# Mutating a minibinder against CIC11C00000000989 from [Candida] intermedia

Target sequence (possibly one domain of the protein): MKTDTVSVGEHDYTVAVQRSSDNKKAPILVYVNQVGNESLGCYIYSIASVRECYQSVLQGLENGDLHDFTANLGRVLVKRYHCPLYVSLSGGISMYDYGELSRAVVEKVDNGCYA

Starting binder, 63 residues: MKSKILRFHRRVFKKIQKRKKKFLKEVEKKFSKYKNNKEARKELKEFRKKFKESLKELKKLIQ

Folding the sequences together gives this model.
Amino acid sequence: MKTDTVSVGEHDYTVAVQRSSDNKKAPILVYVNQVGNESLGCYIYSIASVRECYQSVLQGLENGDLHDFTANLGRVLVKRYHCPLYVSLSGGISMYDYGELSRAVVEKVDNGCYA
Amino acid sequence: MKSKILRFHRRVFKKIQKRKKKFLKEVEKKFSKYKNNKEARKELKEFRKKFKESLKELKKLIQ
């Protein structure tokens, strides 16, 4: 599992990515925690068929901003990589920061196999 | 932090194991409106395989 720190807005985030280098069908794990946060966040499993993306909330509320962000990131990554995704977001992430944070996370997953 | 991340993922795996039958049942229910469609049945079969493989791979990663 590869771990890095990303700064967005007034917060730092620990981003951990697990992505197989030798099995492209293996699930990708993405864990994002706002530094200083001690609360359990949202954790969503995402998997797609040809027709649609199916999601299961494994931890956290099934509504609210954190859930919506986590679900959105899961859908984005499933469509991009065509493999099952485990995505966790934790901390008080504002809607103004989420866009930049999500783009940074996607970049880490793109580059994370060997970096 | 790594210890916290690892414990979190092990807890998630336990939750997935408890919920996998329910999750598959919910997905199969959504496919049931297409039960006479060969393509939809093939998609469900492929979905089950991917789901099973994802759990197997997660178990390997959190050990």

The binder lays two helices across a site made mostly of strands. Helix 1 runs past target Tyr31, Tyr43, Leu58 and Tyr54, helix 2 passes target Arg51, Ile47, Pro27 and Leu29, and both reach target Tyr45 and Tyr86.

All structures and binding outcomes here are computational estimates, and none has been measured. Each mutant is made from, and compared with, the best design so far, called the parent. Mutations always refer to binder residues.

## Met1Ser

Versus the parent, Met1Ser is probably an equally good binder. Neither methionine nor serine keeps steady contact with the target from the binder's N-terminal loop, so there is apparently little to gain or lose. The parent stays.

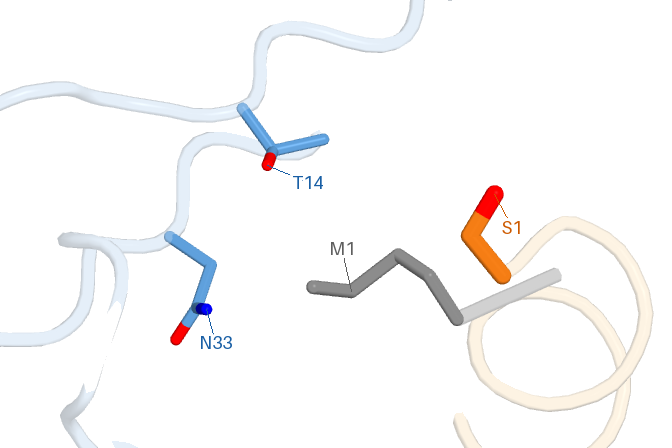
Met1Ser with target Thr14 and Asn33, showing the old side chain in gray, the new one in orange and target residues in blue. The close-ups each come from a single predicted structure, whose polar contacts are dashed; only those that persist from model to model count as bonds in the text.

## Glu43Ile in the starting design

When Glu43Ile is introduced, predicted binding weakens. On helix 2, Glu43 rests against target Val50 and Arg51 and forms a salt bridge with the arginine. Uncharged isoleucine cannot make that pairing, which may matter in this parent, but the mutant's pose is too uncertain to confirm a cause. Glu43 is kept.

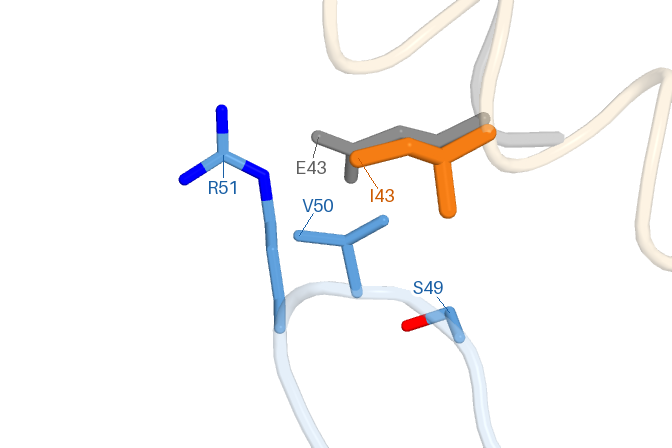
Glu43Ile, laid onto the parent's pose, with target Ser49, Val50 and Arg51.

## Lys4Tyr/Glu39Asp

Here is the prediction for Lys4Tyr/Glu39Asp: it binds about the same. On helix 1, Lys4's salt bridge to target Glu38 gives way to tyrosine packing against target Tyr31. On helix 2, Glu39 only grazes target Arg51, and the shorter aspartate has no steady partner. The gains and losses may cancel, or each may be minor. Neither mutation is adopted.

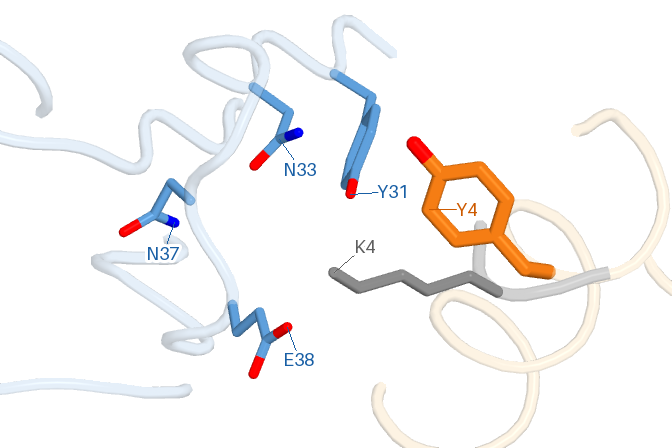
Lys4Tyr with target Tyr31, Asn33, Asn37 and Glu38.

## Arg19Lys/Lys20Leu

Arg19Lys/Lys20Leu yields a binder expected to grip the target far more firmly. Both positions lie on helix 1. Arg19 hydrogen-bonds to the backbone of target Val57; lysine preserves this and also reaches target Leu58, through both packing and a backbone hydrogen bond.

Lys20 has no steady partner, whereas leucine settles against target Tyr45, Leu58 and Tyr86. Covering these rings and aliphatic carbons with a nonpolar side chain is a plausible source of the gain, although this mutant alone cannot separate the mutations. It becomes the parent.

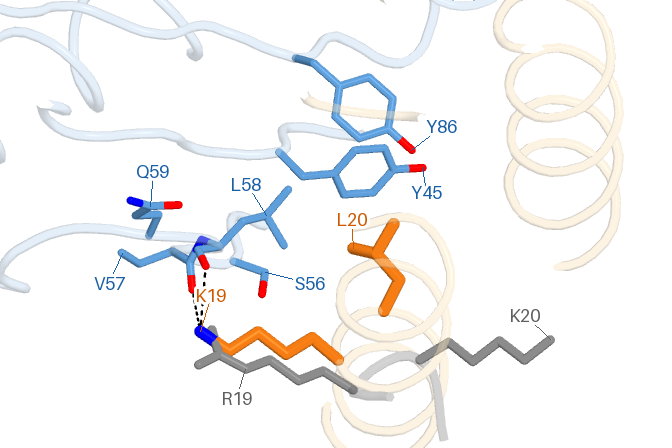
Arg19Lys/Lys20Leu with target Tyr45, Ser56, Val57, Leu58, Gln59 and Tyr86.

## Leu20Ala

Leu20Ala is probably a much weaker binder than its parent. Alanine loses the contacts with target Tyr45, Leu58 and Tyr86, presumably because a methyl group cannot reach them. Lys19 is still present, so this result points to Leu20 as an important part of the new interface. Leucine stays.

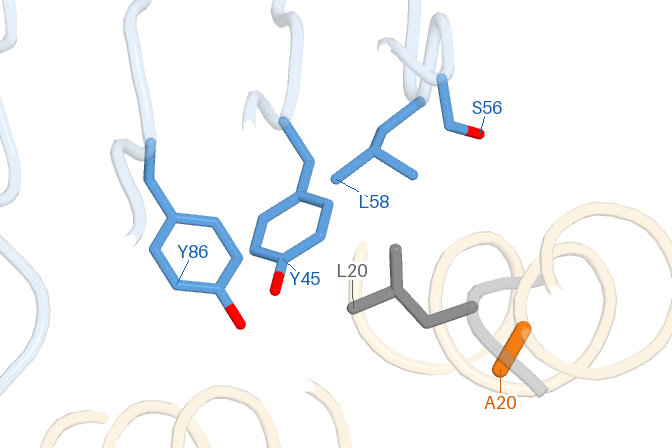
Leu20Ala with target Tyr45, Ser56, Leu58 and Tyr86.

## Leu20Tyr

With Leu20Tyr, modelled binding weakens sharply. Tyrosine is large enough to reach the patch that leucine covers, yet makes no steady contact, and binder Lys19 loses its hydrogen bond to target Leu58. Shape seems to matter as well as size: a flat, rigid ring may not fit where a branched chain does. The mutant is dropped.

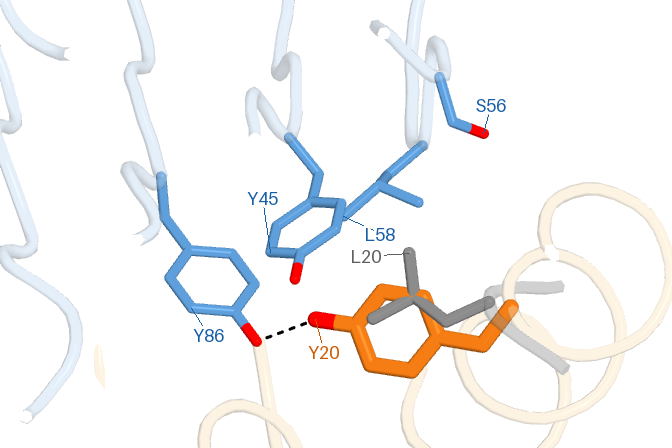
Leu20Tyr with target Tyr45, Ser56, Leu58 and Tyr86.

## Lys19Phe

The forecast for Lys19Phe is that it binds worse. Phenylalanine still leans on target Leu58, but its ring cannot donate hydrogen bonds to the backbone of target Val57 and Leu58. Exposed backbone carbonyls generally welcome a donor, which may explain why lysine suits this spot better. Lys19 remains.

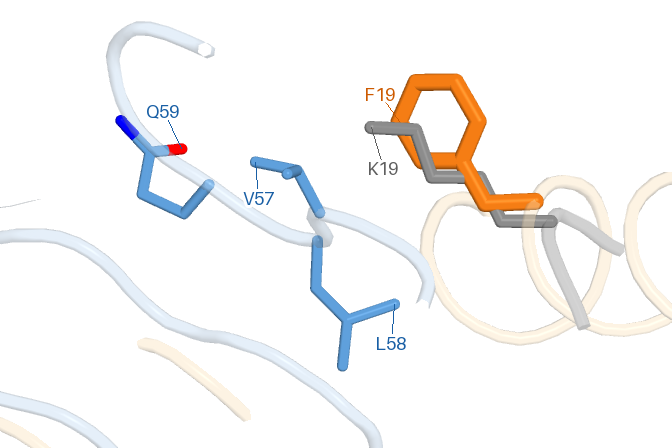
Lys19Phe with target Val57, Leu58 and Gln59.

## Leu20Arg

Leu20Arg gives a binder predicted to hold the target less firmly, though the loss is smaller than with alanine or tyrosine. Like the original lysine, arginine finds no steady partner, and neighboring Lys19 loses touch with target Leu58. A charged tip is probably a poor match for this largely nonpolar patch. The parent is unchanged.

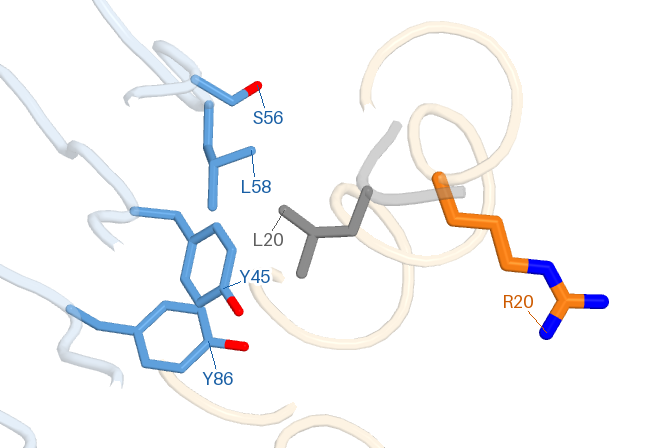
Leu20Arg with target Tyr45, Ser56, Leu58 and Tyr86.

## Leu20Val/Leu58Trp

Compared with the parent, Leu20Val/Leu58Trp is likely to be a far weaker binder. In the parent, binder Leu58 on helix 2 touches target Leu29 and Tyr86, and Leu20 shares that tyrosine. Valine could be too short and tryptophan too bulky, but no reliable pose emerges, and neither mutation can be blamed alone. Both are discarded.

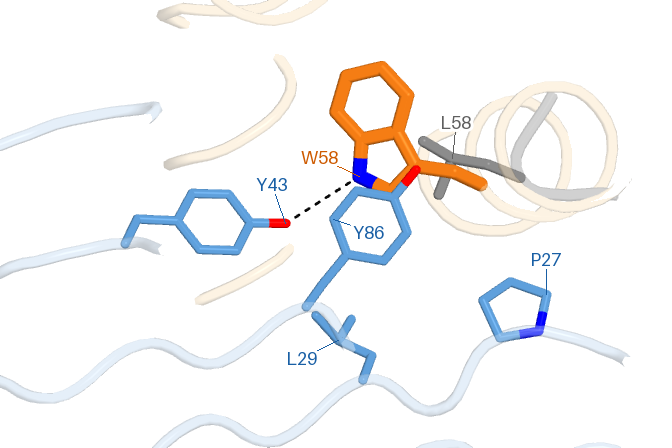
Leu58Trp with target Pro27, Leu29, Tyr43 and Tyr86.

## Lys50Thr

Introducing Lys50Thr leaves computed binding essentially unchanged. Threonine maintains this helix 2 position's contact with target Ile47 and Pro84 while giving up lysine's hydrogen bond to the backbone of target Ala48. That bond appears dispensable, perhaps because water can replace it. With no gain, Lys50 stays.

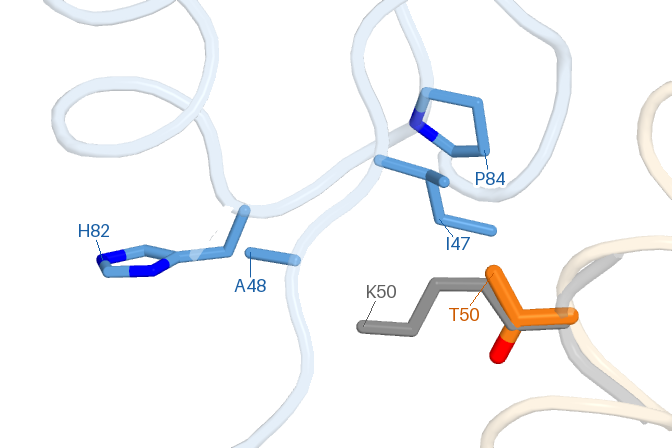
Lys50Thr with target Ile47, Ala48, His82 and Pro84.

## Glu53Ile/Ser54His

For Glu53Ile/Ser54His, the prediction is about the same binding. On helix 2, Ile53 still touches target Lys25 but lacks glutamate's salt bridge. Ser54 contacts target Pro84 in this parent; the larger histidine extends to target Pro27, Tyr45 and Tyr86 and hydrogen-bonds to the tyrosines. Meanwhile, binder Leu20 loses target Tyr86 and binder Leu58 loses target Leu29. These losses may offset the new contacts, and the pair is not carried forward.

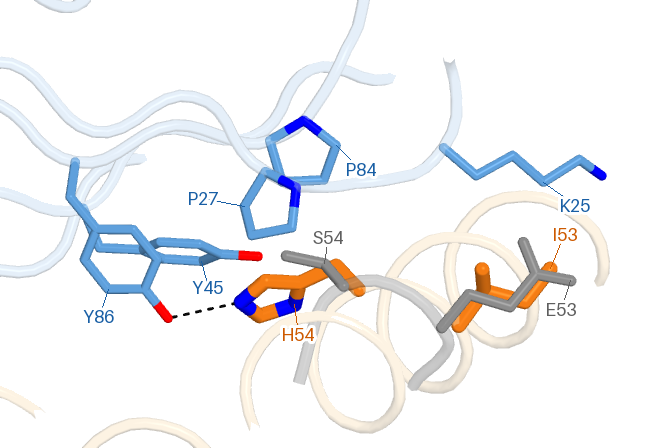
Glu53Ile/Ser54His with target Lys25, Pro27, Tyr45, Pro84 and Tyr86.

## Phe23Trp

Phe23Trp produces a binder expected to grip less firmly. Phe23, on helix 1, lies against target Tyr45, Ile47, Tyr54, Gln55 and Ser56. Tryptophan retains all of these and adds a hydrogen bond to the backbone of target Gln55, so its own contacts do not explain the decline. The larger ring may crowd the interface and hinder the helices from seating well. It is not adopted.

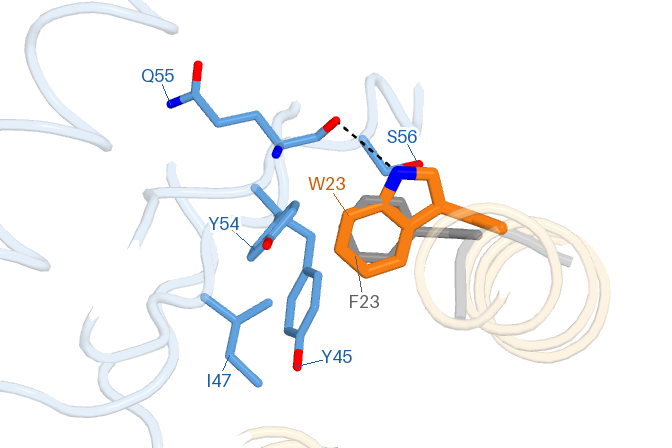
Phe23Trp with target Tyr45, Ile47, Tyr54, Gln55 and Ser56.

## Glu43Ile in the Arg19Lys/Lys20Leu parent

Versus this parent, Glu43Ile is probably an equally good binder. Glu43 here makes hydrogen bonds along target Ser49, Val50 and Arg51, plus the salt bridge to Arg51. Isoleucine replaces all this with nonpolar contact to target Val50.

The same mutation lowers predicted binding in the starting design. One reading is that a better anchor around position 20 makes this polar network less necessary, so a mutation's effect can depend on its parent. Glu43 is retained.

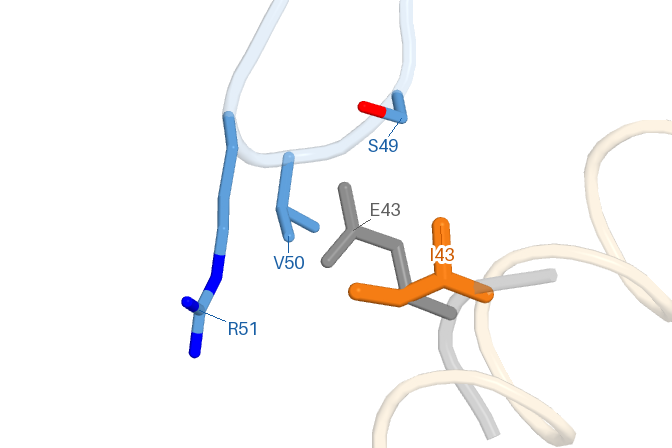
Glu43Ile with target Ser49, Val50 and Arg51.

## Ser3Lys/Lys4Pro

When Ser3Lys/Lys4Pro is introduced, predicted binding is essentially unchanged. Ser3, in the N-terminal loop, touches target Met1, while Lys4 only brushes target Tyr31 and Glu38. Neither replacement holds a steady contact. Proline often disrupts helices but is usually tolerated at their start, and these peripheral contacts seem to contribute little. The parent stands.

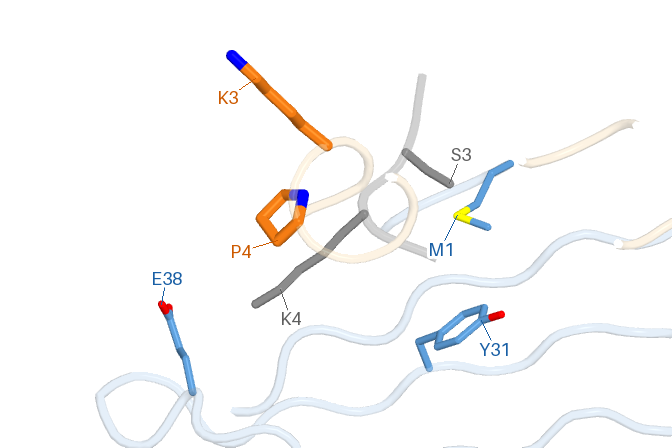
Ser3Lys/Lys4Pro with target Met1, Tyr31 and Glu38.

## Leu58Val

The expectation for Leu58Val is that it binds about as well as the parent. The shorter side chain on helix 2 loses target Leu29 but still meets target Tyr86. A smaller aliphatic residue is apparently enough here, although it offers no advantage. Binder Leu58 stays.

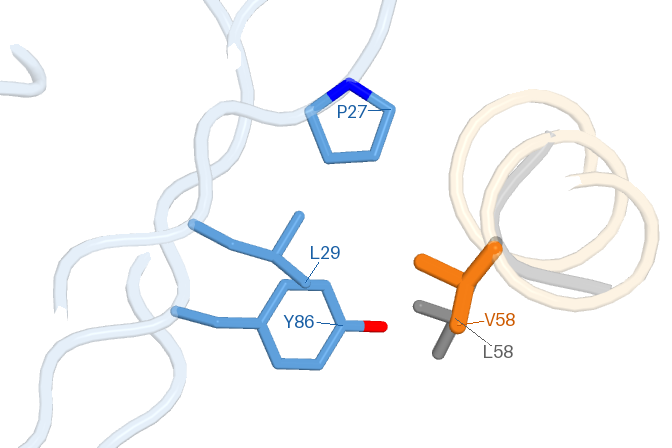
Leu58Val with target Pro27, Leu29 and Tyr86.

## Phe23Leu

Phe23Leu yields a binder predicted to hold on far more firmly. Leucine keeps contact with target Tyr45 and Ser56 but gives up target Ile47, Tyr54 and Gln55. Elsewhere, binder Ser54 comes against target Tyr45, Glu43 meets target Val50, and Glu53 hydrogen-bonds to target Asn23.

Leucine outperforms phenylalanine, which outperforms tryptophan. That order suggests space is limited and a smaller side chain lets the binder settle better, even though it touches less of the target itself. This mutant becomes the parent.

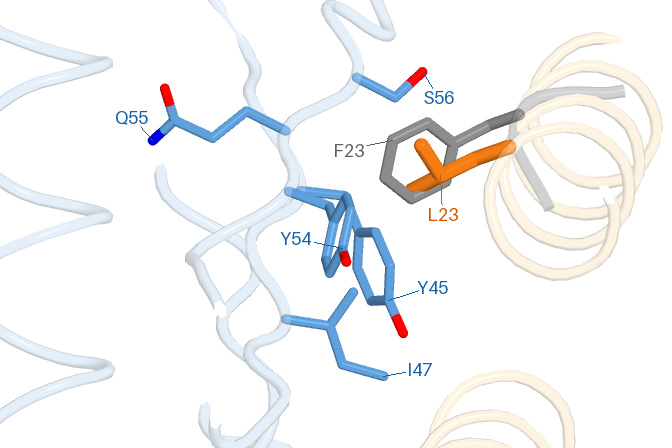
Phe23Leu with target Tyr45, Ile47, Tyr54, Gln55 and Ser56.

## His9Val

Against its parent, His9Val is probably the stronger binder. On helix 1, His9 touches and hydrogen-bonds to target Tyr43. Valine gives up the bond, keeps the packing and adds target Leu40, while binder Leu6 picks up target Tyr31. A compact hydrophobic group plausibly suits this leucine and tyrosine surface better than a polar ring does. The mutation is carried forward.

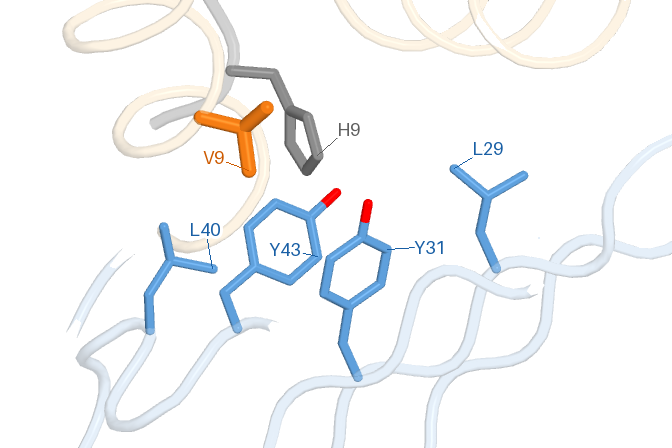
His9Val with target Leu29, Tyr31, Leu40 and Tyr43.

## The final design

The best design overall is His9Val/Arg19Lys/Lys20Leu/Phe23Leu. Its interface is modelled with confidence, and it is predicted to bind far better than the starting design.

Final sequence: MKSKILRFVRRVFKKIQKKLKKLLKEVEKKFSKYKNNKEARKELKEFRKKFKESLKELKKLIQ

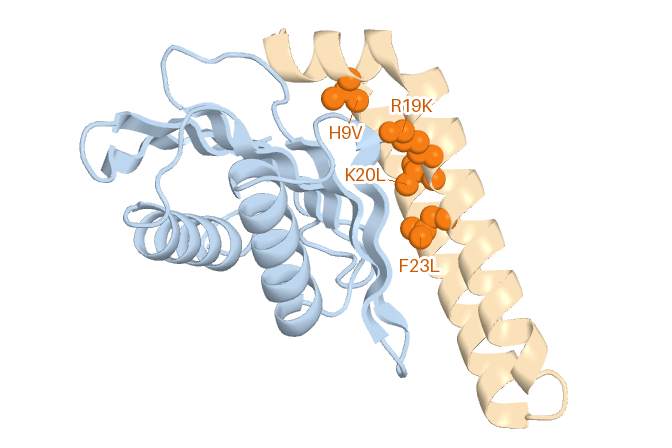
The whole final complex, with the target in pale blue, the binder in pale orange and side chains that differ from the start as orange spheres.

## What this target wants from a binder

The predictions favor well-fitted aliphatic side chains along helix 1: leucine at 20 against target Tyr45 and Leu58, leucine at 23 against target Tyr45 and Ser56, and valine at 9 against target Leu40 and Tyr43. At position 19, they favor a hydrogen-bond donor such as lysine that can reach the backbone of target Val57.

On helix 2, binder Phe47 covers target Ile47 and Tyr54, and Phe51 meets target Tyr45, though neither is tested by mutation. Position 58 accepts leucine or valine against target Tyr86. The N-terminal positions tried and positions 50, 53 and 54 tolerate their substitutions without predicted gain, while the value of Glu43 depends on the parent.

The predictions argue against alanine, tyrosine or a positive charge at 20, phenylalanine at 19, bulky rings at 23, and valine at 20 combined with tryptophan at 58. On this surface, a side chain's fit appears to be a better guide than how many neighbors it touches.